The target is the LWR-salt protein from Halobacteria.

Target sequence: MSRYVFRVRFRPEPDRGFRIEPATFETTLSKEAAPPGEEGWLFFRDTLWRGEANAPEHLRSLAEEALSVPVEAVDYRRFETTDEEYAALKEAIAADLDLFNATAGSEVLNKYFGSSIEVEPDG

Starting minibinder sequence: RPPVLRFEPAPDAEPRDGLRFLQRLYGAFAQAARITGEVDPDSAYRMRQLSDYIAEWREKVREADQ

A model of the two together, with the target as the first chain:
Amino acid sequence: MSRYVFRVRFRPEPDRGFRIEPATFETTLSKEAAPPGEEGWLFFRDTLWRGEANAPEHLRSLAEEALSVPVEAVDYRRFETTDEEYAALKEAIAADLDLFNATAGSEVLNKYFGSSIEVEPDG
Amino acid sequence: RPPVLRFEPAPDAEPRDGLRFLQRLYGAFAQAARITGEVDPDSAYRMRQLSDYIAEWREKVREADQ
Repeated sequence: MSRYVFRVRFRPEPDRGFRIEPATFETTLSKEAAPPGEEGWLFFRDTLWRGEANAPEHLRSLAEEALSVPVEAVDYRRFETTDEEYAALKEAIAADLDLFNATAGSEVLNKYFGSSIEVEPDG
Repeated sequence: RPPVLRFEPAPDAEPRDGLRFLQRLYGAFAQAARITGEVDPDSAYRMRQLSDYIAEWREKVREADQ
């Protein structure tokens, strides 16, 4: 199963007159990648650029929905995938390069994911 | 031992307000542990330890209300 992996820093808001120390915390979140051609499969195009987060407000909102506390930052770490799923993604990208304003699939992968793709053995 | 959280409500804060905040913290850390899961076991473990600590603090606040 393919997924995007993010590092998230969040800040729970205290009630008035309360103090918590430390006030911020970090953890790792993942988001399942939609299969190519299904709704939401273009998430990488819409949120990443050269291996970094390019839509910080949208990513923060998604992380806040997941955690139910205010989120200060979301950093993209990597895309985890398998040989089969990666091949399917590359094929879908190559089949519609106009979606990416690109002339080659490898250009698309680098443009959005950068070098932050980890391919795991099938399992 | 994981880092200790300090929670200091204002002197005039109602105990129920503090308990509500601690419940939100507990929920956030527990959810973070679940979502982090296998992708980062060390972070998941840390979030679980924080949620356990919040549960202890919640009991202390409840006892002080008595």

Every structure and outcome described here was predicted by computer, and none was measured in an experiment.

## Step 1: F7→P

F7, on the binder's strand, rested against target F18. With proline there, predicted binding was essentially unchanged, so the starting design remained the parent, the best design so far. Proline still touched target F18, but backbone hydrogen bonds to target E21 and G17 disappeared, at no apparent cost.

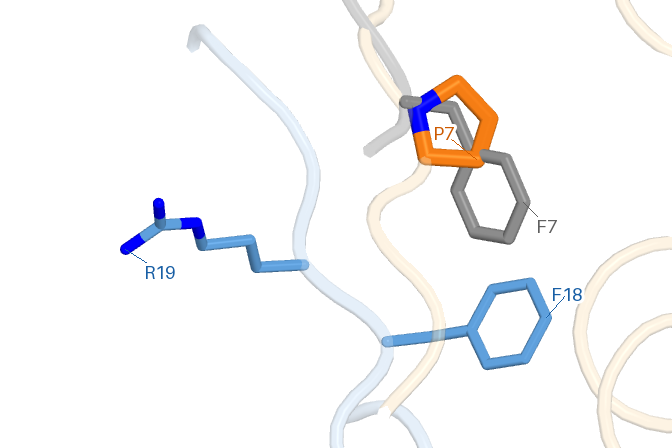
F7→P beside target F18 and R19, with the old side chain in gray, the new one in orange and target residues in blue. Each close-up shows one of several predicted models, with close polar atoms joined by dashes; a bond that most other predictions lack is treated as absent in the text.

## Step 2: F7→L + L50→M

Binder F7 lay against target F18, and L50, in the second helix, against target F25. The pair made little difference to expected affinity and was set aside. Both new residues kept those partners, and L7 also reached target I20, suggesting that other hydrophobic side chains can do these jobs.

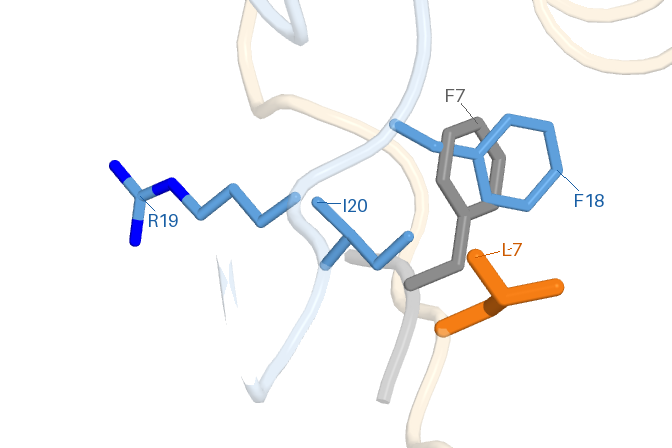
F7→L near target F18, R19 and I20.

## Step 3: L5→F + G18→I

The binder's loop residue L5 touched target I20 and F25, while G18, in the first helix, only grazed target F18. This variant was predicted to bind about as well as the parent and was not kept. F5 had the same partners as leucine, and I18 settled against target F18, but binder L25 lost target I20, perhaps offsetting any gain.

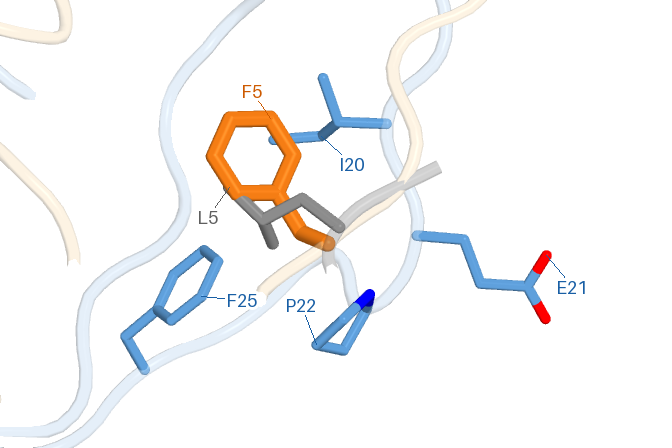
L5→F among target I20, E21, P22 and F25.

## Step 4: F29→V + R46→E

F29, in the binder's first helix, met target F10 and F25; R46, in the second, had no lasting contact. Predicted binding stayed level, and the parent was retained. Valine only brushed target F10, and glutamate found no partner. The large ring at position 29 seemed dispensable here.

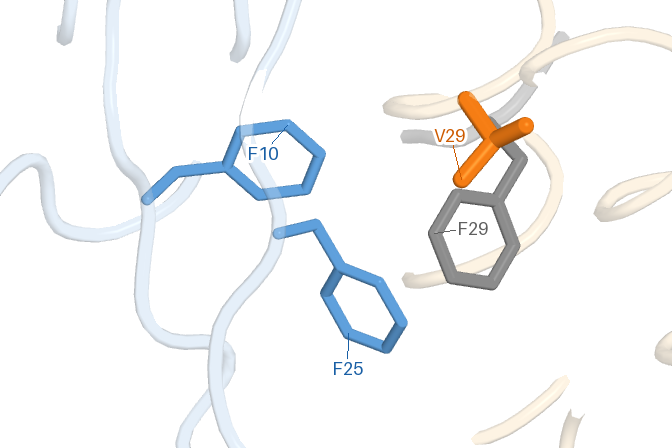
F29→V facing target F10 and F25.

## Step 5: L25→F

Binder L25 pointed from the first helix toward target P12 and I20. Phenylalanine was predicted to boost binding greatly, and this design became the parent.

The new ring contacted target F10, R11, P12, F25 and V69, while binder A28 gained target F10 and binder F29 gained target T27. A broad aromatic side chain probably filled this largely hydrophobic patch better than leucine had, outweighing the loss of a salt bridge between binder R24 and target D15.

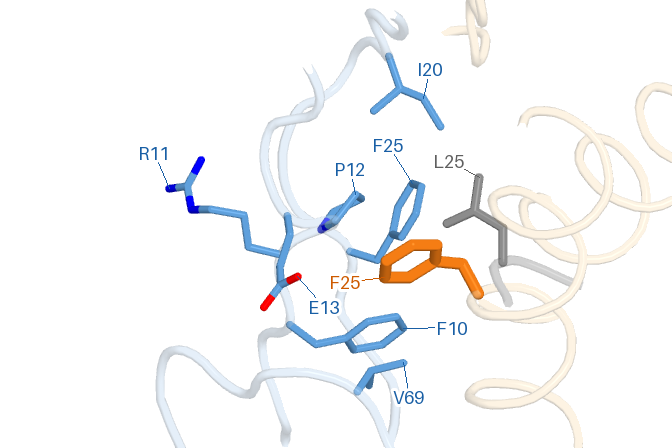
L25→F with target residues including F10, R11, P12, I20, F25 and V69.

## Step 6: P9→I + A32→M

P9, on the binder's strand, touched target F18, and A32, in the first helix, skimmed target T27, T28, L29 and L67. Predicted binding was sharply reduced, so both substitutions were dropped.

I9 kept target F18 and M32 pressed against target F10, T27 and L67, but binder R24 and F25 lost target V69. Methionine may have crowded the helix, or isoleucine may have suited the strand poorly.

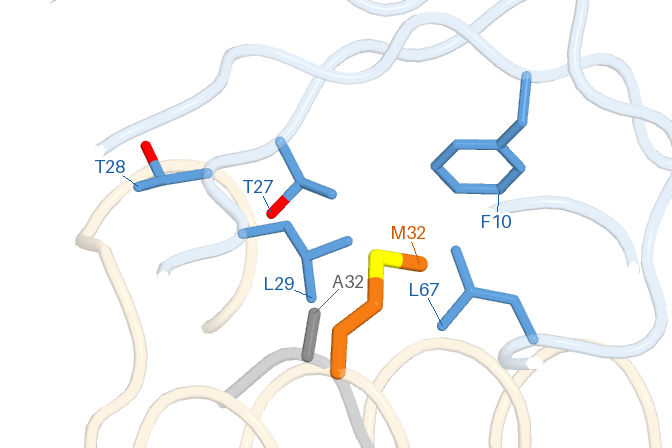
A32→M near target F10, T27, T28, L29 and L67.

## Step 7: F29→Q

In the parent, binder F29 lay against target F10, F25 and T27. The glutamine variant was predicted to bind worse and was discarded. Of those partners it kept only F10. Since valine had been tolerated in an earlier parent with even less contact, the likely problem was a polar amide in hydrophobic surroundings.

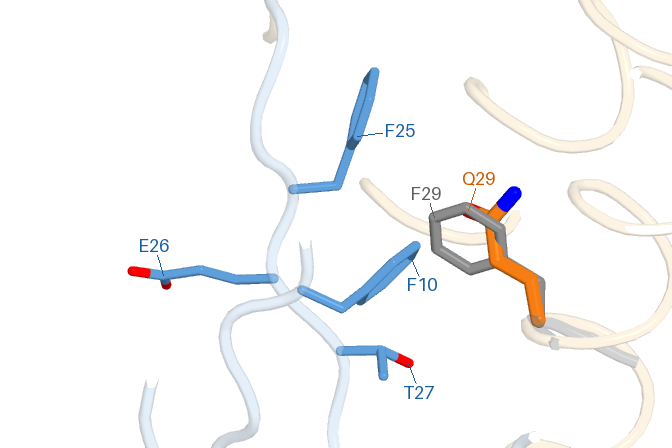
F29→Q beside target F10, F25, E26 and T27.

## Step 8: P9→A + A28→I

Binder P9 sat on target F18, and A28, in the first helix, on target F10 and V69. Together the substitutions were expected to enhance affinity, and both were carried forward.

A9 held on to target F18, while I28 kept alanine's partners and added target L67. Fuller coverage of the hydrophobic patch is a plausible reason, though neither substitution was tested alone.

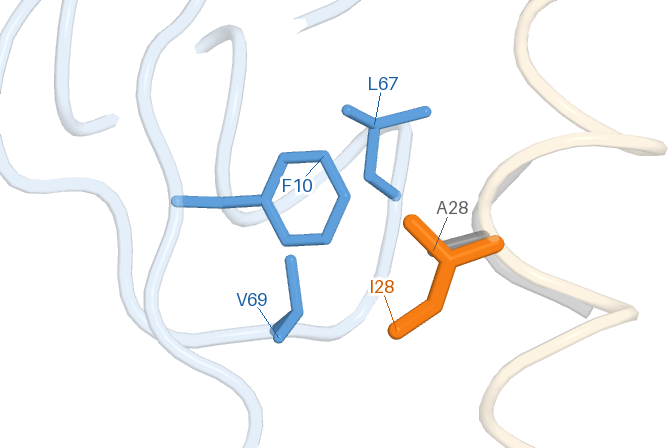
A28→I facing target F10, L67 and V69.

## Step 9: F29→I

Binder F29 still contacted target F10, F25 and T27. Isoleucine left predicted binding about the same and was not adopted. It made only glancing contact with target F10 and T27. Alongside valine and glutamine, this suggested that staying nonpolar mattered more here than size.

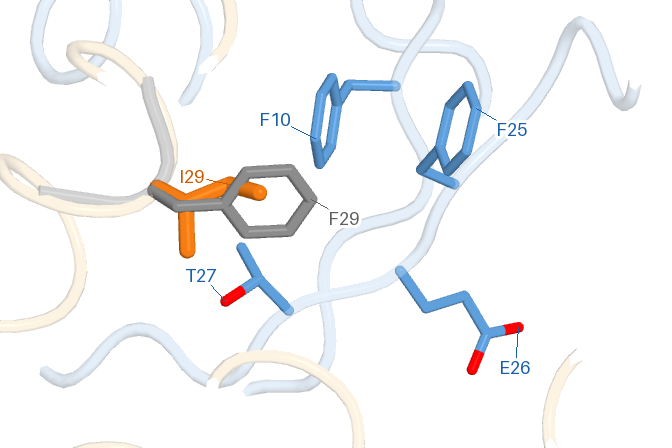
F29→I near target F10, F25, E26 and T27.

## Step 10: V4→I + R6→K

The binder's loop residue V4 lightly touched target E21 and P22, and R6, on the strand, shared a backbone hydrogen bond with target E21. The combination was predicted to diminish binding, and the parent stayed.

Both new residues preserved those contacts, but binder F21 shifted from target P12, E13 and P14 toward D15. The contacts at the substituted positions do not explain the result.

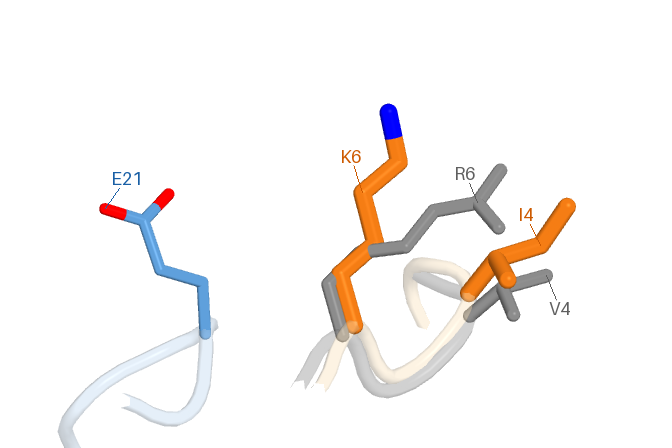
V4→I + R6→K beside target E21.

## Step 11: R6→I + I28→E

Binder R6 paired its backbone with target E21, while I28 nestled against target F10, L67 and V69. This design was predicted to bind far worse and was rejected.

The backbone bond survived, but E28 retained only target V69, and binder F25 lost target F10. Placing a charge against a hydrophobic surface was probably costly, although the change at position 6 may have contributed.

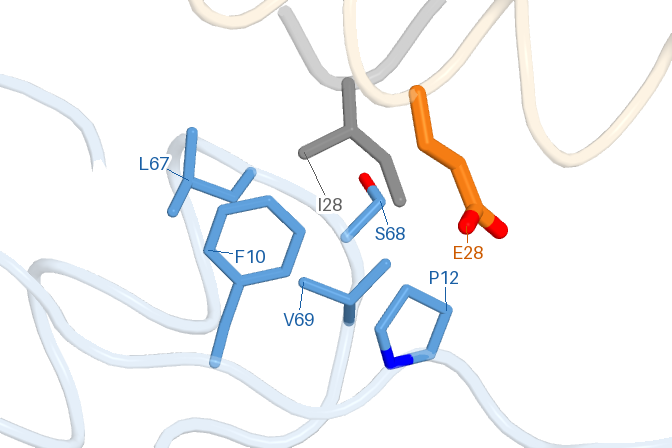
I28→E among target F10, P12, L67, S68 and V69.

## Step 12: A32→D

Binder A32 was only just in reach of target T27, T28, L29 and L67. Expected affinity hardly moved with aspartate, so alanine stayed. D32 touched target T28 and L29 and hydrogen-bonded to the backbone and side chain of target S30. Those bonds may only have repaid the cost of stripping water from the carboxylate.

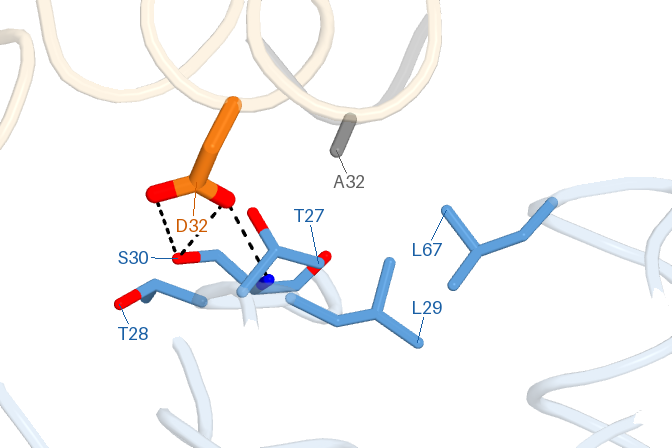
A32→D near target T27, T28, L29, S30 and L67.

## Step 13: A9→V + I28→L

Binder A9 touched target F18, and I28 touched target F10, L67 and V69. The pair was expected to reduce affinity substantially and was not kept.

V9 stayed on target F18, whereas L28 kept target V69 but traded F10 and L67 for P12. Leucine's different branching may have fitted the patch poorly. Alternatively, position 9 may disfavor β-branched residues, since isoleucine there also accompanied a large predicted loss.

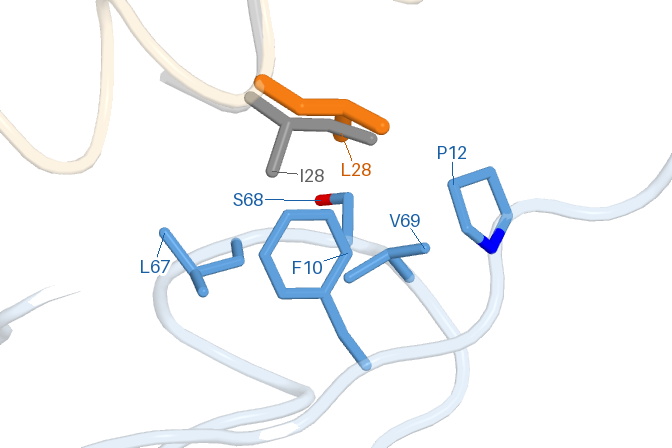
I28→L among target F10, P12, L67, S68 and V69.

## Step 14: F29→I + E38→D

Binder F29 met target F10, F25 and T27, and the loop residue E38 formed a salt bridge with target R3. Predicted binding was effectively unchanged, leaving the parent in place. I29 again made little contact, and the shorter D38 lost the salt bridge, which therefore seemed to contribute little.

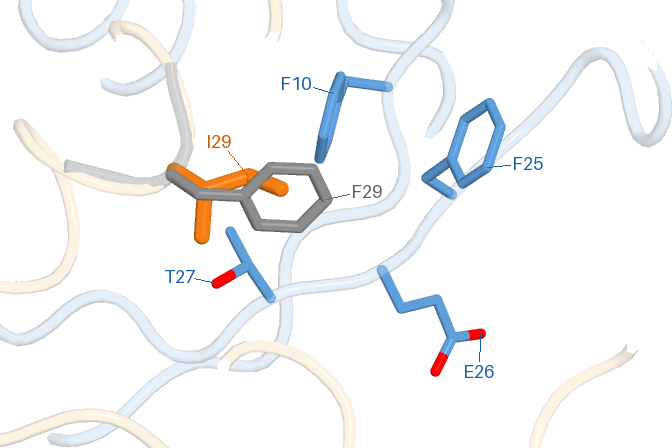
F29→I beside target F10, F25, E26 and T27.

## Step 15: F25→Y

The binder's F25 lay against target F10, P12 and F25. Tyrosine was predicted to bind comparably and was not carried forward. It kept target P12 and F25 and exchanged F10 for I20, suggesting that either aromatic ring could cover this patch.

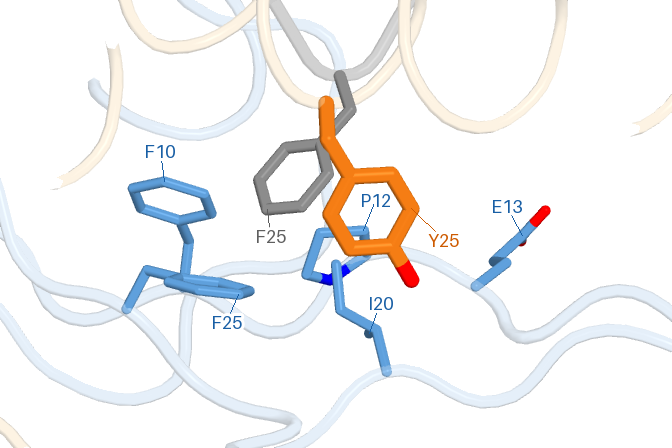
F25→Y with target F10, P12, E13, I20 and F25.

## Step 16: S43→A + R46→F

In the binder's second helix, S43 hydrogen-bonded to target T27, and R46 now leaned on target F25. Predicted binding was improved, and both substitutions were kept.

A43 gave up the hydrogen bond and scarcely reached target T27, while F46 lay against target F25. An aromatic neighbor may suit that ring better than arginine did, and alanine tends to stabilize helices, so either substitution could have helped.

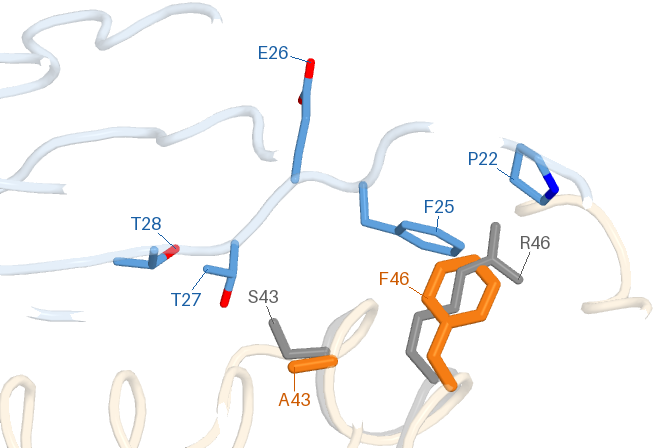
S43→A + R46→F near target P22, F25, E26, T27 and T28.

## The final design

The best design overall came from step 16. It carried P9→A + L25→F + A28→I + S43→A + R46→F and was predicted to bind far better than the start, with a confidently modelled interface.

Final sequence: RPPVLRFEAAPDAEPRDGLRFLQRFYGIFAQAARITGEVDPDAAYFMRQLSDYIAEWREKVREADQ

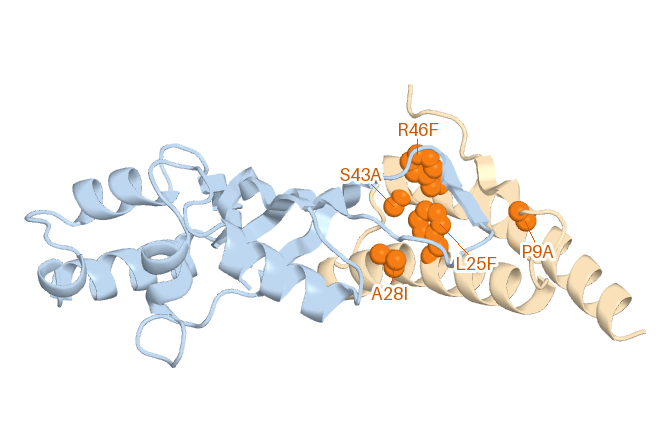
The final complex, with the target in pale blue, the binder in pale orange and side chains that differ from the start as orange spheres.

## What this target wants

Above all, the predictions favored covering the hydrophobic patch formed by target F10, P12, F25, L67 and V69. The clearest evidence was for an aromatic ring, phenylalanine or tyrosine, at binder position 25. Position 29 accepted nonpolar side chains of different sizes. Isoleucine at 28 with alanine at 9, and phenylalanine at 46 with alanine at 43, were favored as pairs.

Around this core, binder residues 6, 8 and 10 made backbone hydrogen bonds with target E21, R19 and G17, and binder F7 covered target F18 and I20. Acidic binder residues at 38, 40 and 42 met target R3 and R7, although the salt bridge from 38 appeared optional.

The predictions argued against a polar side chain at binder position 29. Less certainly, because they came in pairs, they also disfavored glutamate or leucine at 28, β-branched residues at 9, methionine at 32, and the replacements tried for V4 and R6.